# Varying a nanobody against a gp18 domain-containing protein

Our target was the cyanophage baseplate Pam3 plug gp18 domain-containing protein from Bacillota.

Target sequence: MIDYISIEKNLIPYQFDIQLGGITFTSEINYNGEYDYFTIDLYKGEEVVLLGEKIVYGKPLFTTFLHLPIPPVLIVPLDLADEETRVTYENLNVKVFLYIIGDEPDAIQ

Starting nanobody, numbered sequentially along the chain: QLQLVESGGGLVQAGGSMRLSCAASRNIIFYTMGWHRQAPGKQRELVAKIILVDPYYADSVKGRFTISRDNTKNTVYLQMNSLKVEDTAVYYCAAKEFGGPDNYWGQGTQVTVSS

The predicted pose of the binder on its target:
């Protein structure tokens, strides 16, 4: 069983605290209804880590700038049935989930 | 330019076992890894794939074949048990980036099952 971040789509935009790799982060999730996509902001305490990260199918979150104090885990939006190709309002937390992979992101291509 | 190199194919008697290996030139954690096969005169077909730790198998091989991966060696395996003559084919390793449109393919390894 693979853990995932549970999203309450009806509450967006909202903030929540989450423990990732034993470290507590605060996240804010937002939704763009015109183009049907989500973004996530990430904070550690009061420090901004990253703002406006677009949640893109198959792309590990927060891995573009490994010098930032990002979570020491990999978070990947995927449909494990391999039927979806995008993250959409309709499929998030239904078929597509933000899976948490317990190891660190240092093995990026 | 992910490169994939298959090994482990050859001749085996029906009912026997064989393990195929696929070595990747880069880390494979963010790829769907898979095995396909192509028998003479037939289209290439999916045999097995693995996304993260979640395997999928074609009905014709369920219970006989097992796909696995070792991310520390950038290697994917196909364990084939209870082999049948109809499993005879060239077996290809495939890798597809999450969300990507196209597979990278290996050169293939021949598996021949004799009665």
């Amino acid at each position: 069983m693979i853990d995932y971040i549970s999203i309450e789509k009806n509450l967006i935009p909202y903030q929540f605290d989450i423990q990732l790799g034993g470290i507590t982060f605060t996240s804010e999730i937002n939704y763009n209804g015109e183009y049907d996509y989500f973004t996530i902001d990430l904070y550690k305490g009061e420090e901004v880590v990253l703002l406006g990260e677009k949640i893109v199918y198959g792309k590990p979150l927060f891995t573009t700038f490994l010098h930032l104090p990002i979570p020491p885990v990999l978070i990947v939006p995927l449909d494990l049935a391999d039927e979806e190709t995008r993250v959409t309002y309709e499929n998030l937390n239904v078929k597509v989930f933000l899976y948490i992979i317990g190891d660190e992101p240092d093995a990026i291509q | 330019q992910l490169q994939l190199v298959e090994s482990g194919g050859g001749l085996v008697q029906a009912g026997g076992s064989m393990r195929l290996s696929c070595a990747a030139s880069r880390n494979i954690i963010f790829y769907t890894m898979g095995w396909h096969r192509q028998a003479p005169g037939k289209q290439r077909e999916l045999v097995a794939k693995i996304i993260l730790v979640d395997p999928y198998y074609a009905d014709s091989v369920k219970g006989r074949f097992t796909i696995s991966r070792d991310n520390t060696k950038n290697t994917v395996y196909l364990q084939m048990n209870s082999l049948k003559v109809e499993d005879t084919a060239v077996y290809y390793c495939a890798a597809k980036e999450f969300g990507g449109p196209d597979n990278y393919w290996g050169q293939g390894t021949q598996v021949t099952v004799s009665s």

All the structures and binding effects here were computed rather than measured, and it would take experiments to confirm them.

## Design 1: F30L

Let's begin with F30L, in the nanobody's CDR1, which was predicted to weaken binding relative to the start. The phenylalanine had rested on a hydrophobic patch formed by target P60, L74, V76 and I108. With leucine, the nanobody could not be placed reliably on the target. Perhaps, in this particular sequence, the smaller side chain gave up surface that the interface needed. The start remained our incumbent, the best design so far.

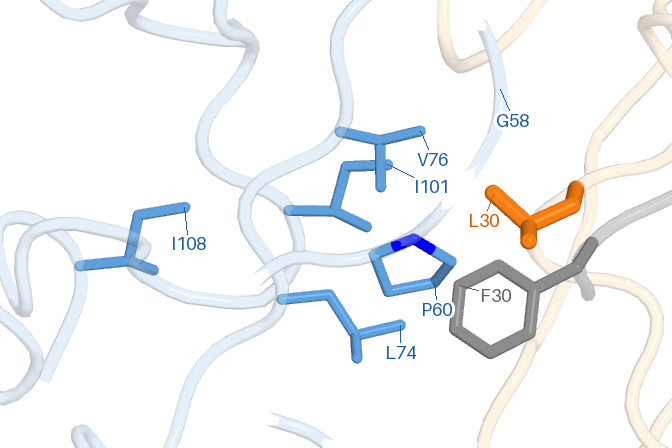
F30L is shown with the old side chain in gray, the new one in orange, and target residues including P60, L74, V76 and I108 in blue. Each close-up shows one of several predicted models, with close polar atoms joined by dashes; the text goes by what most predictions agree on, which may be fewer bonds.

## Design 2: F30Y

What about tyrosine at the same position? F30Y was predicted to be neutral. Tyrosine keeps the aromatic ring and adds a hydroxyl, and here it stayed against target L74 while losing P60, V76 and I108. You might have expected a penalty for that, and the contacts did not explain its absence. The incumbent stayed.

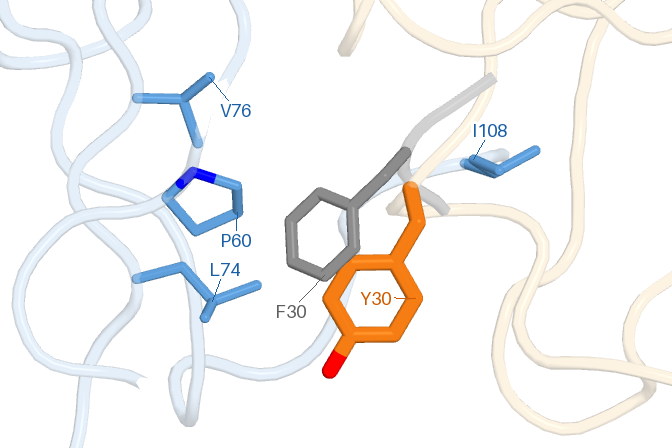
F30Y is shown beside target P60, L74, V76 and I108.

## Design 3: F98I

Over in CDR3, F98I was expected to reduce affinity. The original ring had lain against target G58, V76 and L78, whereas the mutant gave no dependable model of the complex. Glycine has no side chain, so a flat ring can approach its backbone closely, and a branched isoleucine may have fitted that surface less well. F98 was retained.

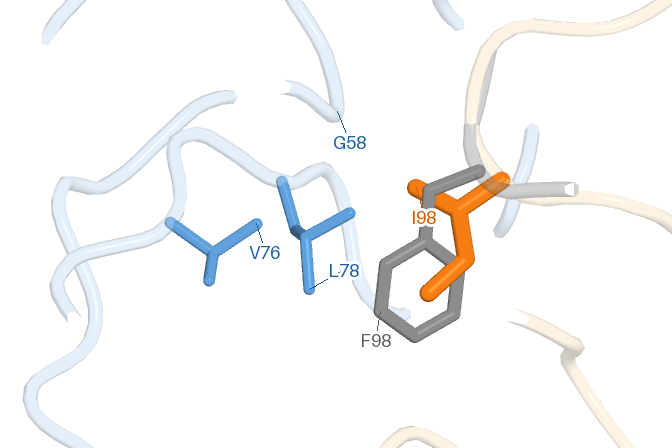
F98I appears with target G58, V76 and L78.

## Design 4: N27Q

With N27Q, in CDR1, predicted affinity was essentially unchanged. The asparagine had only grazed A107, in a target helix, and the glutamine, one methylene longer, found no lasting partner. There was apparently little to lose from so faint a contact, and the mutation was not carried forward.

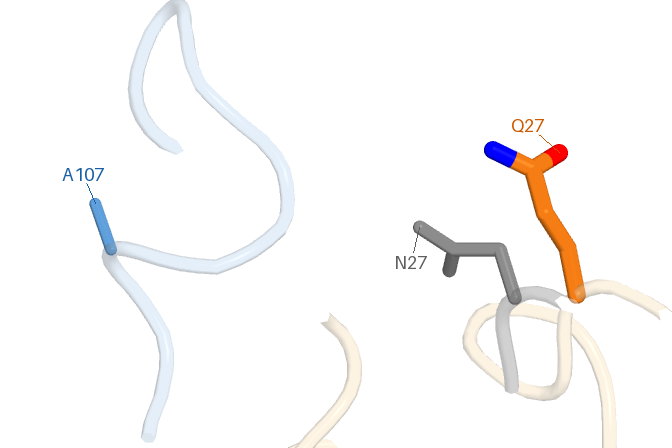
N27Q is drawn next to target A107.

## Design 5: N27T and K49Y

Next came N27T in CDR1 with K49Y in CDR2, a pair predicted to be deleterious. Binder N27 had been at the fringe, near target A107, but K49 had formed a salt bridge with D82 in a target loop. The mutant had no convincing bound arrangement. I would suspect the lost positive charge, although this design could not separate the two mutations. Neither was kept.

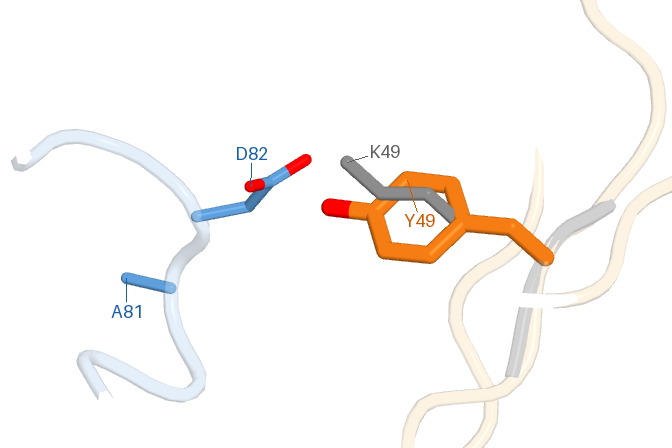
K49Y, laid onto the earlier design's pose, is shown with target A81 and D82.

## Design 6: I29L and Y31R

I29L and Y31R, both in CDR1, were together predicted to weaken binding. Binder I29 had brushed target L74, and Y31 had made no consistent contact. One mutation moved a hydrophobic branch and the other introduced a charge, but with the resulting complex uncertain, the contacts offered no explanation. The start was still the incumbent.

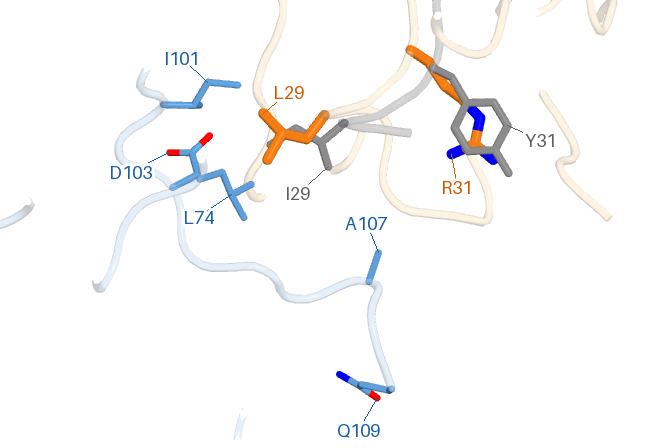
I29L and Y31R appear with target L74, I101, D103, A107 and Q109.

## Design 7: K96R

K96R, in CDR3, was predicted to strengthen binding. The lysine had scarcely reached target D82, whereas the arginine formed a salt bridge with it, joining binder K49 at the same aspartate. Notice that the charge did not change. The likely difference was geometry, since arginine reaches a little farther and its flat guanidinium group pairs well with a carboxylate. This design became the incumbent.

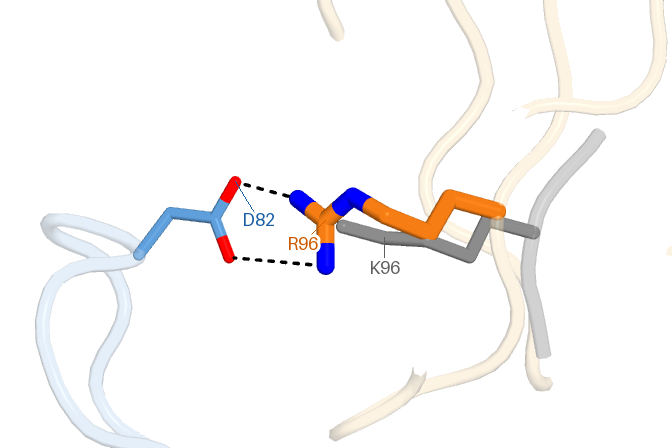
K96R is shown with target D82.

## Design 8: L52V

On that new background, the CDR2 mutation L52V was expected to reduce affinity sharply. Leucine had nestled among target I2 and the strand residues L78 and I101. Valine is also hydrophobic, but it is shorter, and no trustworthy complex emerged. With its neighbours as they were, it may have been unable to fill the same space. The incumbent kept its leucine.

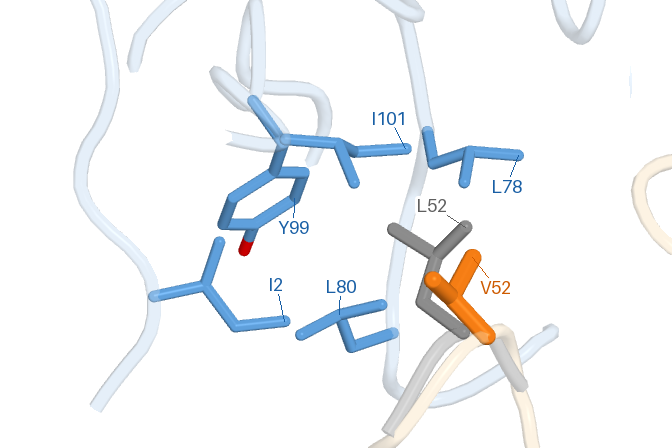
L52V, laid onto the earlier design's pose, appears with target I2, L78, L80, Y99 and I101.

## Design 9: F98S

Back in CDR3, predicted affinity decreased steeply with F98S. The ring that had covered target G58, V76 and L78 gave way to a small polar side chain, and the nanobody's position became uncertain. Serine presumably offered too little nonpolar surface for this part of the target, so F98 stayed.

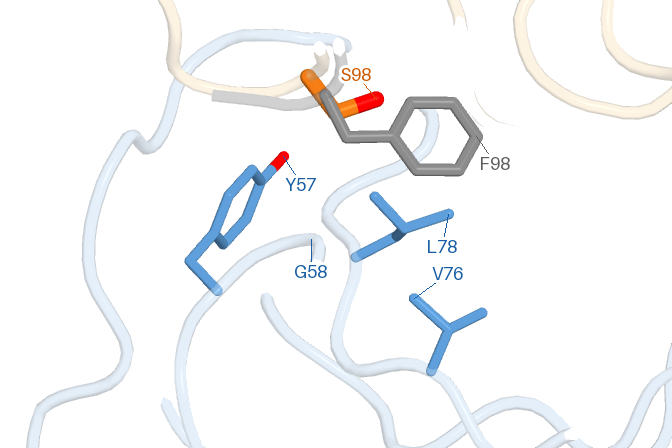
F98S is drawn with target Y57, G58, V76 and L78.

## Design 10: F98W and G99I

How about larger side chains there? F98W with G99I was predicted to be strongly deleterious. Beforehand, binder F98 had met target G58, V76 and L78, with G99 just skimming target Y57. Afterwards there was no reliable complex to inspect. Tryptophan might have been too bulky, or isoleucine might have prevented a loop shape that glycine allowed. We could not tell which, and both were dropped.

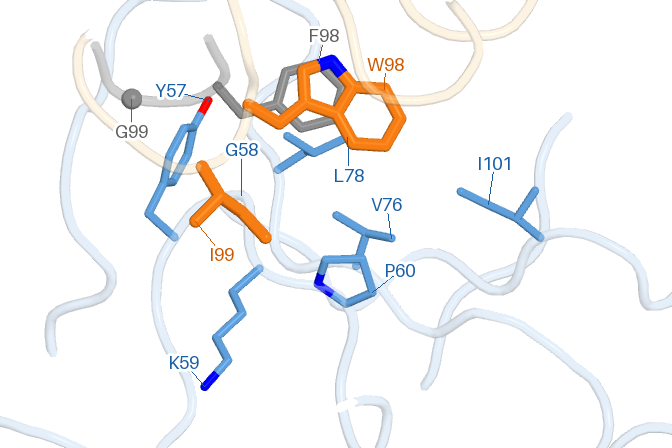
F98W and G99I are shown among target residues including Y57, G58, V76 and L78.

## Design 11: R96G

R96G was predicted to weaken binding greatly. It removed the side chain that had paired with target D82, and the model no longer settled on a binding arrangement. Losing that salt bridge was the natural explanation, consistent with design 7, though glycine could also have loosened CDR3. The arginine was retained.

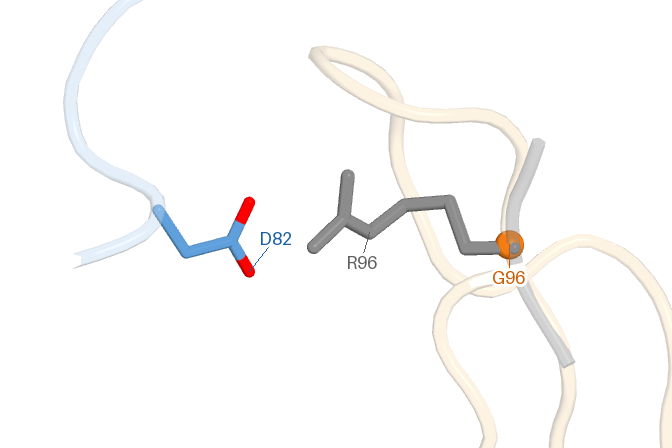
R96G, laid onto the earlier design's pose, is drawn beside target D82.

## Design 12: F30R and G99N

Combining F30R with G99N was expected to reduce affinity. In the incumbent, binder F30 lay against target P60, L74 and V76, and G99 made only glancing contact with target Y57. The mutant could not be positioned with confidence. A charged arginine seemed a poor match for a hydrophobic patch, but replacing the CDR3 glycine may have contributed too. The incumbent was unchanged.

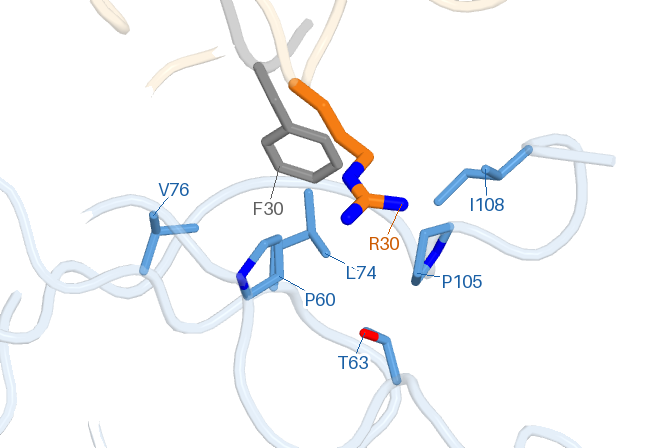
F30R appears with target residues including P60, L74, V76 and I108.

## Design 13: K49S

With K49S alone, predicted affinity decreased substantially. Serine is short and uncharged, so it could not reproduce the lysine's salt bridge to target D82, and no credible complex was found. Remember that binder R96 was still present. Apparently the arginine could not stand in for the lysine, and K49 stayed.

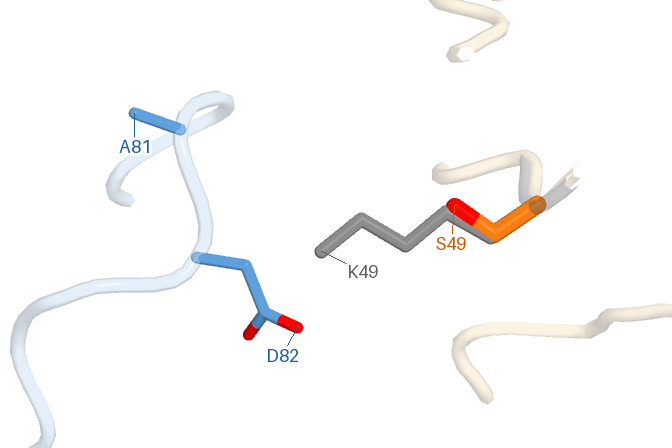
K49S, laid onto the earlier design's pose, is shown beside target A81 and D82.

## Design 14: F30V and D54E

F30V in CDR1 and D54E in CDR2 were jointly predicted to be neutral. Valine held on to target P60 but lost L74 and V76, while glutamate gave up the aspartate's contact with target L80 and found no steady replacement. Elsewhere, though, binder I29 came against target I101, and binder L52 against target Y99. Those gains may have offset the losses. The pair was not carried forward.

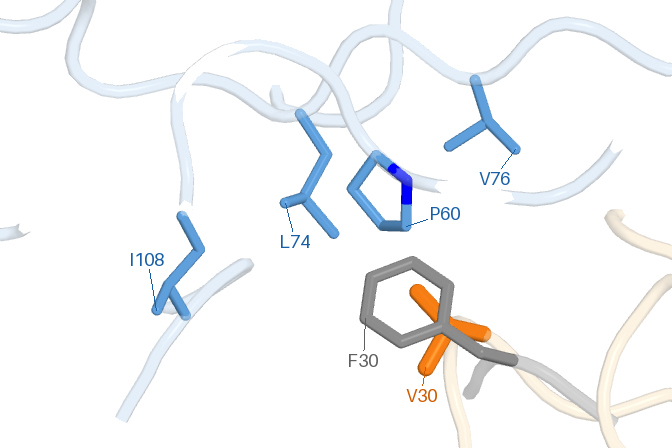
F30V is drawn with target P60, L74, V76 and I108.

## Design 15: L52V and D54V

L52V then returned alongside D54V, and the combination was expected to enhance affinity. Binder V52 kept target I2 and I101 but exchanged L78 for L80. V54 touched target L80 as the aspartate had, now offering that leucine a nonpolar partner. CDR1 also made new contacts: N27 hydrogen-bonded to the backbone of target A107, and F30 reached target I101.

Compare this with design 8, where L52V alone carried a large predicted penalty. Adding D54V reversed the outcome, perhaps by letting CDR2 settle around target L80 without burying a charge. D54V was never tried alone, so the gain over the incumbent belonged to the pair. Both joined K96R in the new incumbent.

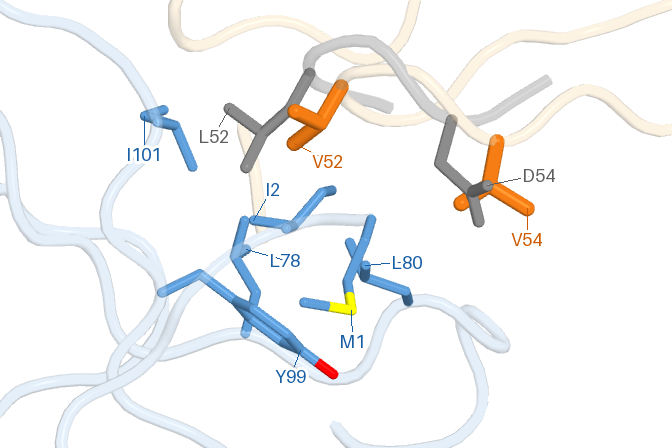
L52V and D54V appear with target residues including I2, L78, L80 and I101.

## Design 16: N27W

N27W was predicted to be severely deleterious. Unlike in design 4, the asparagine being replaced now had a hydrogen bond to the backbone of target A107. With tryptophan, the binding mode was unresolved. The lost bond, or a bulky ring crowding the target helix, could have been responsible. The incumbent kept N27.

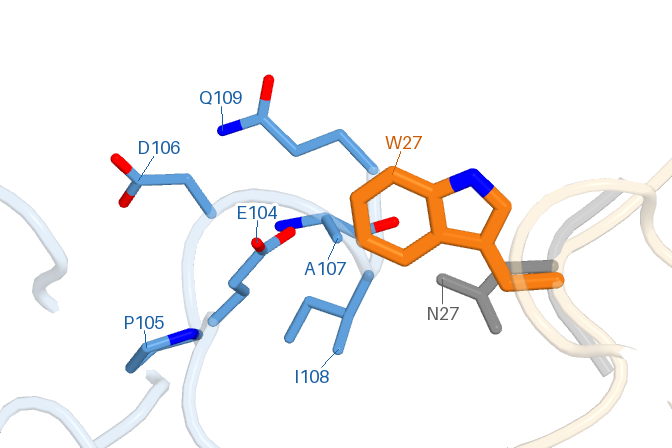
N27W, laid onto the earlier design's pose, is shown along target E104 to Q109, including A107.

## Design 17: F30L

F30L was tried again, now in the presence of L52V, D54V and K96R, and predicted affinity increased. Leucine retained target P60 and I108 while releasing L74, V76 and I101. Its neighbour, binder I29, took up L74 and I101. The hydrogen bond from binder N27 to target A107 disappeared, as did the contact between binder F98 and target V76, so neither appeared indispensable.

This was the very mutation predicted to weaken binding in design 1. One reading is that the altered CDR2 and CDR3 now held the nanobody well enough for I29 and L30 to share the hydrophobic patch. This design became the incumbent.

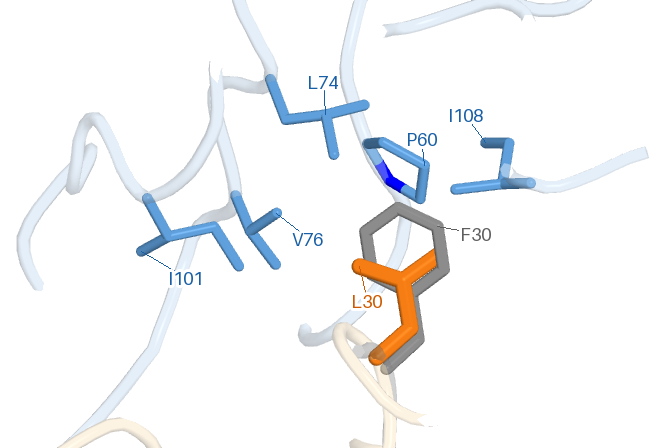
F30L is shown with target P60, L74, V76, I101 and I108.

## What the predictions favored

Design 17 was the best of the series, carrying F30L, L52V, D54V and K96R. It was predicted to bind far more strongly than the start, although confidence in its modelled interface was only moderate.

Final sequence: QLQLVESGGGLVQAGGSMRLSCAASRNIILYTMGWHRQAPGKQRELVAKIIVVVPYYADSVKGRFTISRDNTKNTVYLQMNSLKVEDTAVYYCAAREFGGPDNYWGQGTQVTVSS

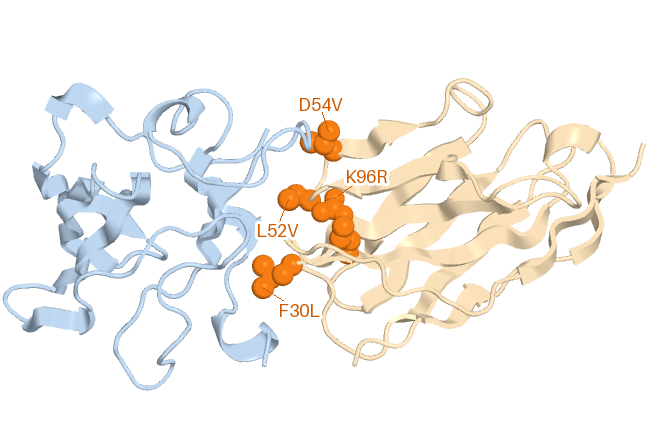
The whole final complex is shown with the target in pale blue, the binder in pale orange, and side chains that differ from the start as orange spheres.

So what did this target want from a binder? First, the predictions favored long, positively charged side chains around target D82, with lysine at binder position 49 and arginine at 96. Second, they favored phenylalanine at binder position 98, against target G58 and L78.

Third, they favored a nonpolar face on CDR2. Binder I51, V52, V53 and V54 together covered target I2, L80 and I101, while binder Y56 hydrogen-bonded to the backbone of L80. In CDR1, the aliphatic pair I29 and L30 covered target P60, L74, I101 and I108.

The changes to avoid, by these predictions, were removing either positive charge, replacing F98 with a smaller side chain, and putting tryptophan at binder position 27. Arginine at 30, tryptophan at 98 and replacements for G99 were also suspect, though each was tested only with a second mutation. And at binder positions 30 and 52, the preferred size depended on the rest of the sequence: the predictions favored L30 and V52 only in designs that also carried V54.